# Side-chain variants of a minibinder against a DUF2493 protein

The target, a DUF2493 domain-containing protein from Actinomycetes: MRVIVTGSRHWRDRGAVYEALNAVYQEHGSFVLVHGDCATGADAMAHDWAGVANQLVRVEEQRFPAAWEARGKAAGPERNERMVKAGAELVLAFPLPGGKGTQHTMKLAREAGIEVRVIPNE

The starting 69-residue minibinder: MKLKVDPERTAELDNGLTVFMATGDGKEYLVVKDGKKEKRLKIKPENTDAFDLAVDLLGSPKFELLELQ

A model of the two together, with the target as the first chain:
């Protein structure tokens, strides 16, 4: 099972990210965590989750960094397309207002028939 | 190394595991014990919810604990 995390680079609620990922593990057992490898926000928190979880239970992490040097402004959307095209059974979305990258990944996932679970910011 | 256990972040799980946070030499650790066996994970300062994360995962009915030392 593959689960994509997408979310704002400004997401602050670490507990919400961990709760959502723990809930997937409780529902399905082992899975592959997929994210865009951003240095901040939801991706960074998912990476921190994986650093602990990988040592306790069977979970995997697959990172999809954007090719900023090679593609410039197109790197983010191109990465989101690669990430969704690789396949997933679930997207966990951590959106903030004005976050175009998260909305792009959610749109791609819905068009591919992938369930999108939106986590409210509190 | 000597670890100082944090009594505020210690849990005994229904499955017999004990999970706690501890400090030693200025570093923070997550410790999981199963009887006399234990595993220690160094925790980055920014990973502030690591204790809650571990308690939740290890309490899951679907979990399979990786081998302890």
């Amino acid at each position: 099972m593959r689960v994509i995390v997408t979310g704002s680079r400004h997401w602050r609620d670490r507990g919400a990210v961990y709760e959502a990922l723990n809930a997937v593990y409780q529902e399905h057992g082992s899975f592959v965590l997929v994210h865009g490898d951003c240095a901040t926000g939801a991706d960074a928190m998912a990476h921190d989750w994986a650093g602990v979880a990988n040592q306790l239970v069977r979970v995997e992490e697959q990172r999809f960094p954007a090719a900023w040097e090679a593609r410039g402004k197109a790197a983010g959307p191109e990465r989101n397309e690669r990430m969704v095209k690789a396949g997933a059974e679930l997207v966990l979305a951590f959106p903030l207002p004005g976050g175009k990258g998260t909305q792009h990944t959610m749109k791609l996932a819905r068009e591919a028939g992938i369930e999108v679970r939106v986590i409210p910011n509190e | 190394m000597k670890l100082k256990v944090d009594p505020e972040r210690t849990a005994e799980l229904d499955n017999g595991l004990t999970v706690f946070m501890a400090t030693g030499d200025g570093k923070e650790y997550l410790v999981v014990k199963d009887g006399k066996k234990e595993k220690r994970l160094k925790i980055k300062p920014e990973n502030t919810d690591a204790f809650d994360l571990a308690v939740d995962l290890l309490g899951s009915p679907k979990f399979e604990l990786l081998e302890l030392q």

The site lay mainly on two helical stretches of the target. One contributed Tyr18, Asn22 and Tyr25, and the other Asp48, Trp49, Val52, Ala53, Gln55 and Leu56, followed by Val57 and Arg58 in a loop. The binder laid its first helix against this largely nonpolar surface, flanked by loops and its fourth strand.

All structures and binding effects described here were computed, and none is an experimental measurement. Each variant was made from, and compared with, the best design up to that point, called the template.

## L53P

L53P, in the binder's first helix, scored below the template. Leu53 had rested against the target's Tyr18, Trp49 and Val52. Of these, proline kept only Tyr18, although its backbone formed a hydrogen bond to target Asn22. The lost nonpolar contact and proline's tendency to distort helices probably both contributed.

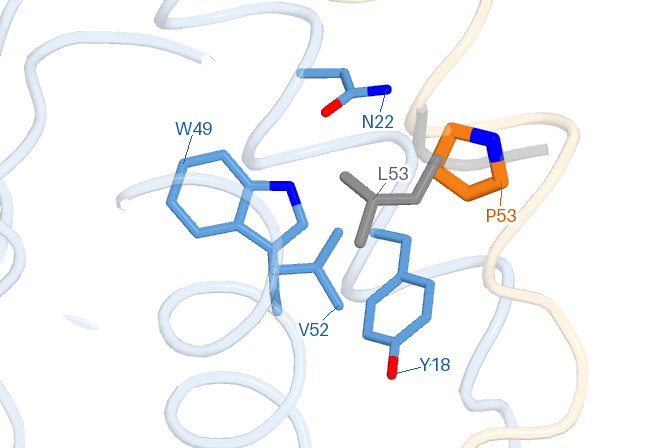
L53P near target Tyr18, Asn22, Trp49 and Val52, with the old side chain in gray, the new one in orange and target residues in blue. Only one of the repeated predictions is pictured each time, with dashes for its possible hydrogen bonds; only those that persist from model to model count as bonds in the text.

## D56Q

The helix mutation D56Q was predicted to be deleterious. Aspartate and glutamine both lay against target Asn22 and hydrogen-bonded to it, so the contacts did not explain the difference. The shorter side chain or its charge may have mattered.

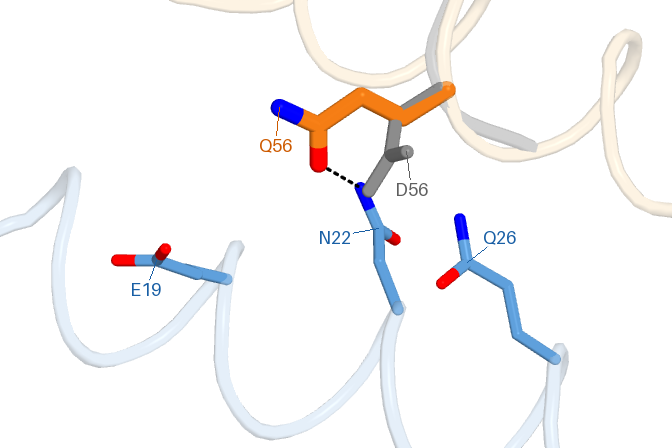
D56Q with target Glu19, Asn22 and Gln26.

## L41N

With L41N, on the binder's fourth strand, the modelled interaction got weaker. Leucine had covered target Val52, Gln55 and Leu56, whereas asparagine reached only Gln55. A short, polar amide was presumably a poor substitute for hydrocarbon beside this patch.

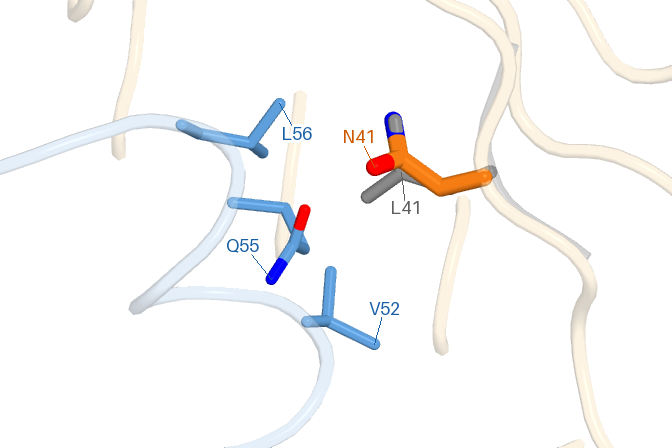
L41N beside target Val52, Gln55 and Leu56.

## L57E

L57E scored far below the template. From the binder's helix, Leu57 had reached both target helices, touching Asn22, Tyr25, Trp49 and Ala53. The glutamate variant could not be placed reliably on the target, plausibly because burying a carboxylate among mostly nonpolar groups is costly.

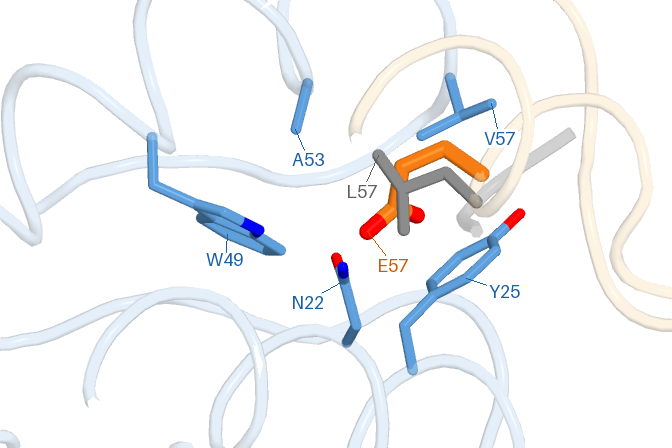
L57E with target Asn22, Tyr25, Trp49, Ala53 and Val57.

## D49N

D49N, in the loop before the binder's helix, was predicted to be neutral and was not retained. Asparagine gave up aspartate's hydrogen bond to the backbone of target Gly15, stayed against Tyr18 and added contact with Arg14. The loss and gain may have offset each other.

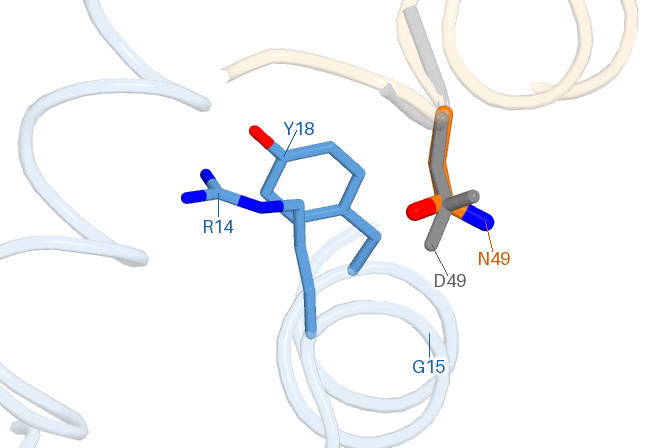
D49N near target Arg14, Gly15 and Tyr18.

## E46W + L57Y

The pair E46W + L57Y was greatly inferior by the score. Binder Glu46 had hydrogen-bonded to target Arg14 through its backbone, while Leu57 had sat against target Tyr25 and Trp49. No dependable arrangement of the new complex emerged. Tyrosine may have been too bulky for position 57, but this variant could not separate the two mutations.

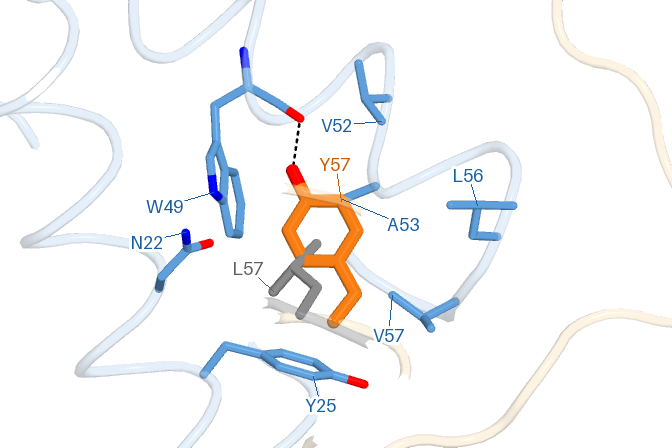
L57Y amid target residues including Tyr25, Trp49, Val52 and Ala53.

## L41I + D49H

L41I + D49H strengthened the modelled interaction and became the template. Binder Ile41 kept contact with target Gln55 and Leu56 but not Val52. Binder His49 lay against target Gly15 and Tyr18, without aspartate's hydrogen bond. Isoleucine generally suits a strand, and an imidazole offers a flat face to a neighboring tyrosine, but neither mutation could be credited separately.

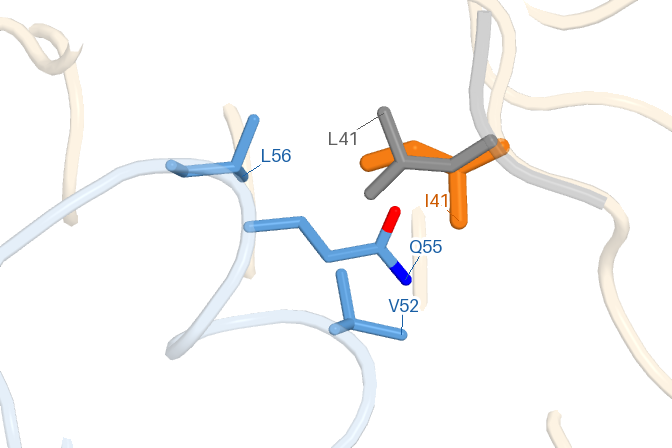
L41I beside target Val52, Gln55 and Leu56.

## K4T

K4T scored level with the template and was set aside. Neither lysine nor threonine made lasting contact with the target from this loop near the binder's amino terminus. A salt bridge between binder Lys44 and target Asp48 appeared, with no evident benefit.

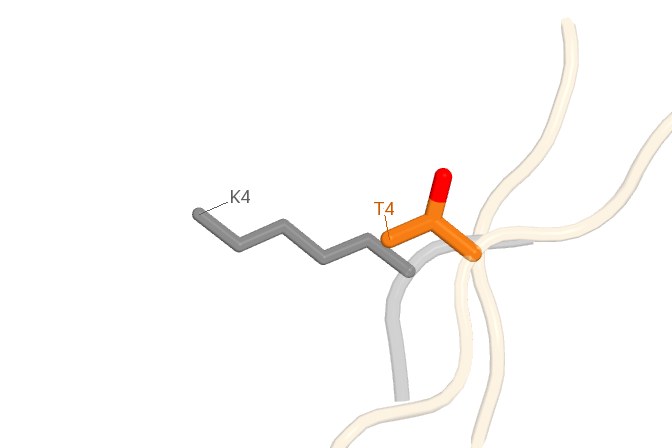
K4T, with no target residue close enough to be drawn.

## L57Y

On its own, L57Y was predicted to be strongly deleterious. Leucine had fitted among target Asn22, Tyr25, Trp49, Ala53 and Val57, whereas tyrosine left the binder's placement uncertain. This mutation thus sufficed for a large loss without E46W, probably because the recess could not accommodate a rigid ring tipped with a hydroxyl.

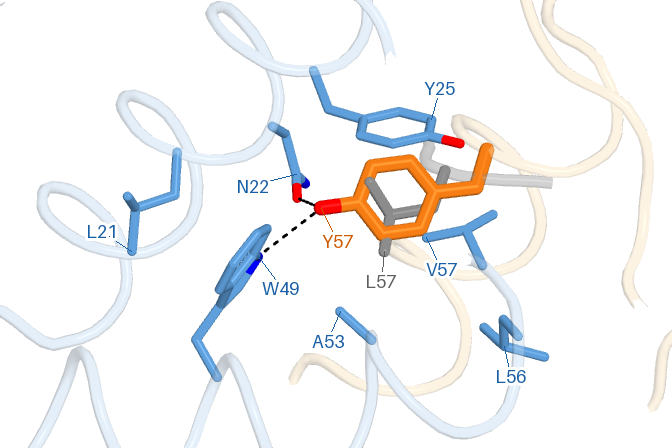
L57Y with target residues including Leu21, Asn22, Tyr25 and Trp49.

## L65V

L65V, in the binder's carboxy-terminal loop, scored above the template and was carried forward. Leucine had only grazed target Leu56, and valine made no persistent contact. Nearby, binder Lys62 gained contact with target Tyr25 and Gln26, while binder Glu64 lost its backbone hydrogen bond to Tyr25 and binder Leu66 left target Gln55 and Val57. These mixed changes gave no clear explanation, though they suggested that the loop had resettled.

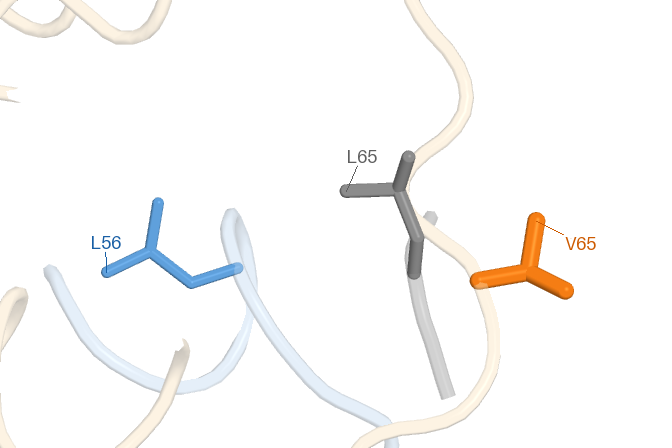
L65V near target Leu56.

## N47Y

The modelled interaction became much weaker with the loop mutation N47Y. Binder Asn47 had rested on target Tyr18, hydrogen-bonding to it and to the backbone of target Asp48. Tyrosine instead leaned on Asp48 and Val52 and made neither bond. A compact amide apparently bridged the two target helices in a way the larger ring could not.

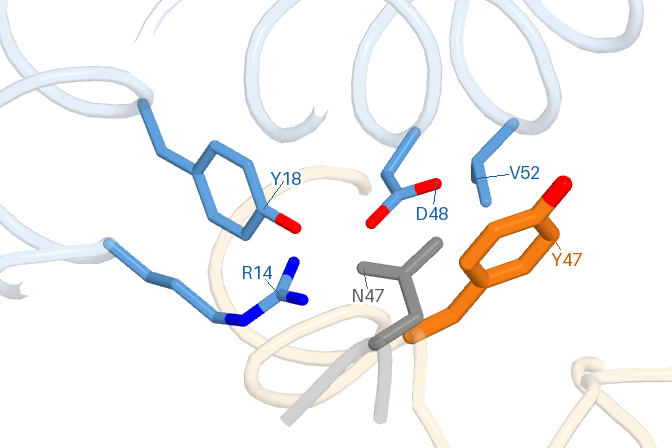
N47Y with target Arg14, Tyr18, Asp48 and Val52.

## I41R + E64D

Together, I41R + E64D were predicted to be neutral, and the template stood. Binder Arg41 kept isoleucine's contacts with target Gln55 and Leu56, perhaps through its aliphatic stem. It also hydrogen-bonded to the Gln55 backbone, while binder Lys39 lost its own bond there. At binder position 64, glutamate had only brushed target Arg58, and aspartate had no stable partner. Gains and losses may have cancelled.

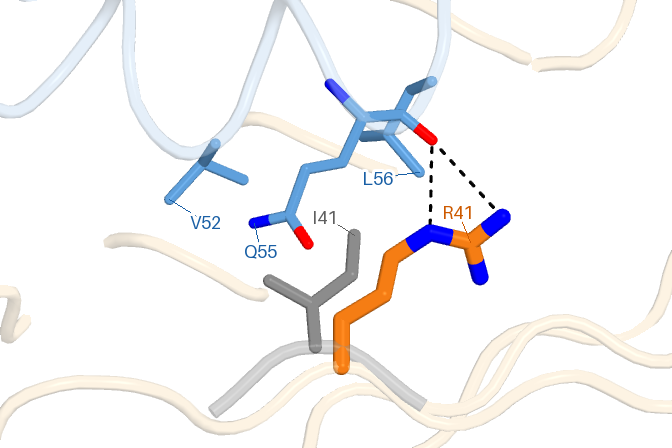
I41R beside target Val52, Gln55 and Leu56.

## L57F

By the score, L57F was far inferior. Phenylalanine retained all of leucine's target neighbors and added Leu56. Elsewhere, however, binder Lys39 lost its hydrogen bond to target Gln55, and binder Asn47 and Lys62 no longer lay against target Tyr18 and His28, respectively. The larger ring may have wedged the surfaces apart, gaining local contact at the expense of the wider fit.

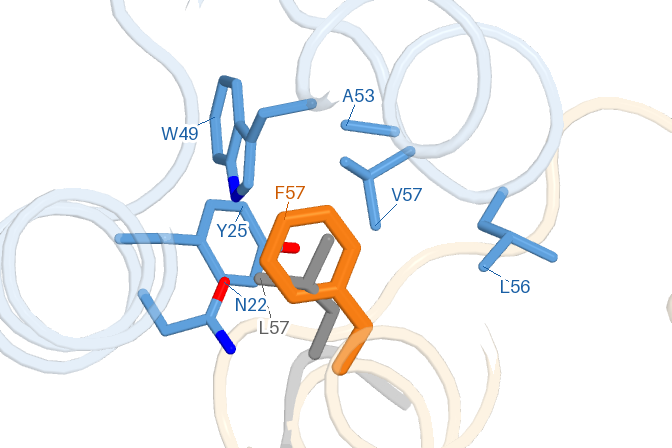
L57F among target Asn22, Tyr25, Trp49, Ala53, Leu56 and Val57.

## F63A

F63A was predicted to be beneficial and entered the template. Binder Phe63 had lain against target Val57, whereas alanine only skimmed Tyr25 and Val57. Neighboring Lys62 shifted from target Tyr25 and Gln26 to Glu27, hydrogen-bonding to its backbone, and binder Glu64 regained its backbone bond to Tyr25. Removing the ring probably let the loop seat itself for these polar contacts.

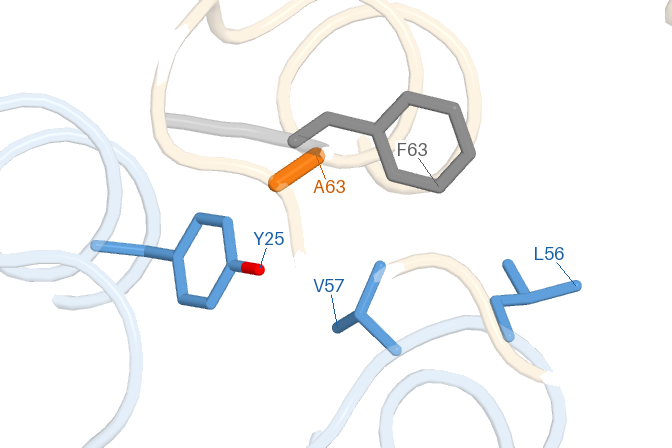
F63A near target Tyr25, Leu56 and Val57.

## L30Y

L30Y, on the binder's third strand, greatly weakened the modelled interaction. Leucine had made only glancing contact with target Val52 and Leu56, and tyrosine made none that persisted. Hydrogen bonds to target Gln55 and Asp48 appeared elsewhere, but binder Leu53 and Leu57 lost target Ala53 and Val57, respectively. The effect was presumably indirect, perhaps a disturbance of the packing that supported the binder's helix.

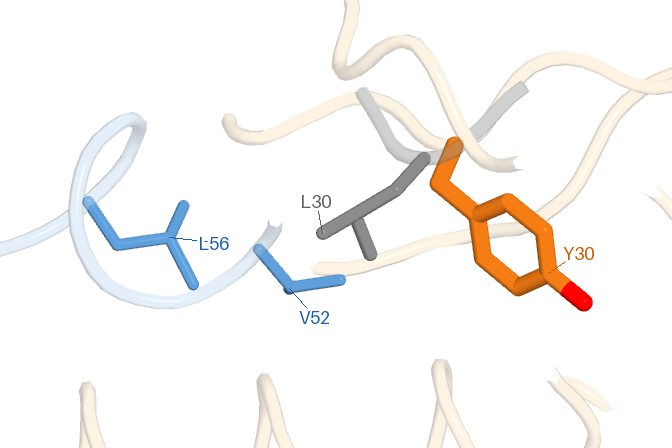
L30Y with target Val52 and Leu56.

## I41H

The I41H variant scored far below the template. Histidine, like isoleucine, touched target Gln55 and Leu56, and it added a hydrogen bond to Gln55. Meanwhile binder Lys39 lost its hold on Gln55, and binder Leu53 parted from target Ala53. Lys39 had also let go in the neutral Arg41 variant, so that loss was an incomplete explanation. A rigid polar ring may have fitted less well than an aliphatic chain.

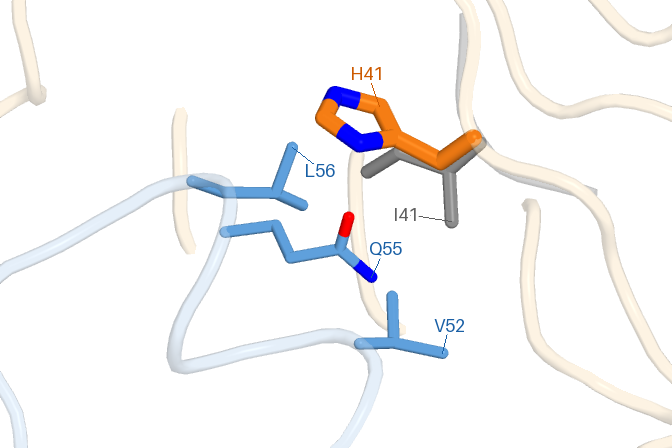
I41H beside target Val52, Gln55 and Leu56.

## A63M

A63M was inferior by the score. Methionine made the same marginal contacts with target Tyr25 and Val57 as alanine, while binder Lys62 lost its hydrogen bond to the backbone of target Glu27. As with phenylalanine, bulk at position 63 seemed to hinder the neighboring residue.

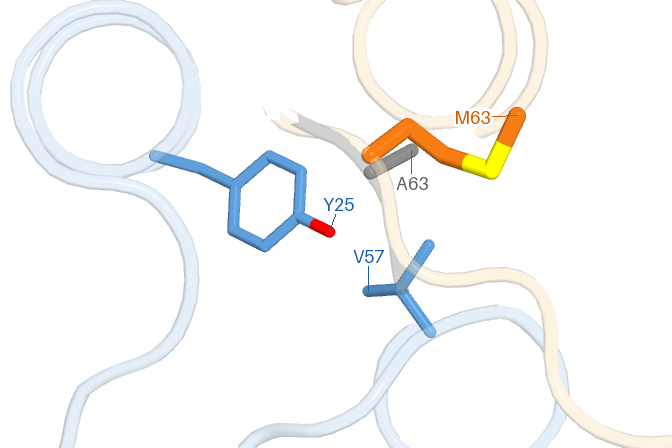
A63M near target Tyr25 and Val57.

## K44Q + S60F

K44Q + S60F left the modelled interaction essentially unchanged and was not adopted. Binder Gln44 forfeited lysine's salt bridge to target Asp48, while Phe60 extended serine's contact with target Tyr25 to Gln26. The binder's helix gained a backbone hydrogen bond to target Asn22 but lost some packing against Trp49 and Ala53. Either the mutations compensated for each other or neither mattered much.

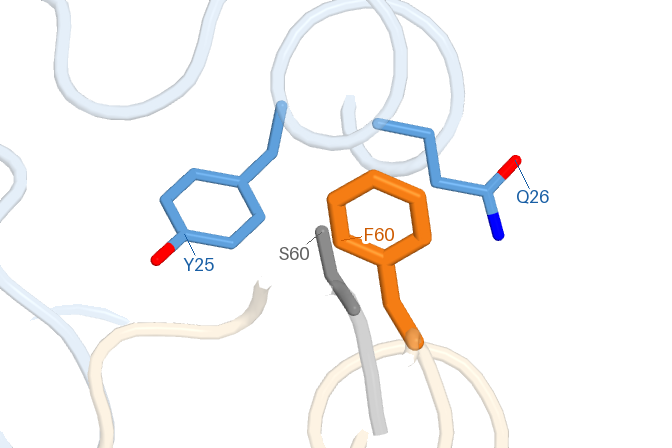
S60F with target Tyr25 and Gln26.

## L58Y + A63L

L58Y + A63L was predicted to be highly deleterious. Binder Tyr58 touched target Leu56 as leucine had, and Leu63, like alanine, scarcely reached target Tyr25 and Val57. The losses lay elsewhere: binder Leu57 left target Trp49, and binder Lys62 and Glu64 lost hydrogen bonds to the backbones of target Glu27 and Arg58, respectively. Added bulk at either position, or both, could have been responsible.

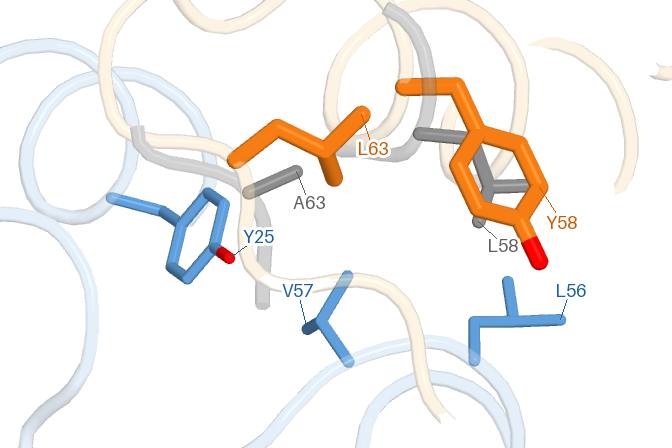
L58Y + A63L near target Tyr25, Leu56 and Val57.

## The final design: L41I + D49H + F63A + L65V

The best design was the template established by F63A, with the sequence: MKLKVDPERTAELDNGLTVFMATGDGKEYLVVKDGKKEKRIKIKPENTHAFDLAVDLLGSPKAEVLELQ

It scored far above the starting design, and its interface was predicted with confidence.

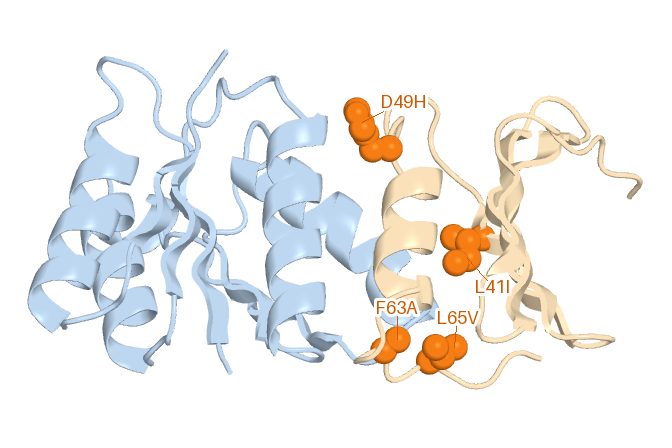
The whole final complex, with the target in pale blue, the binder in pale orange and side chains that differ from the start as orange spheres.

## What the target wants from a binder

The predictions favored an aliphatic center on the binder's helix: Leu53 against target Tyr18, Trp49 and Val52, Leu57 among Tyr25, Trp49, Ala53 and Val57, and Leu58 beside Leu56. Position 57 was especially demanding, since glutamate, tyrosine and phenylalanine all brought large predicted losses.

Around this center they favored short polar side chains, with binder Asn47 hydrogen-bonded to target Tyr18 and binder Asp56 to target Asn22. Isoleucine at 41, facing target Gln55 and Leu56, was favored jointly with histidine at 49, facing Gly15 and Tyr18. In the terminal loop, the smaller Ala63 and Val65 scored best, leaving binder Lys62, Glu64 and Leu66 to hydrogen-bond to the target backbone at Glu27, Arg58 and Leu56, with Glu64 also forming a salt bridge to Arg58.

The predictions argued against proline at binder position 53, glutamine at 56, asparagine or histidine at 41, tyrosine at 30 or 47, and bulk at 63. Larger side chains often kept their own contacts while their neighbors lost theirs, so the favored residue was generally the one that let the rest of the interface fit.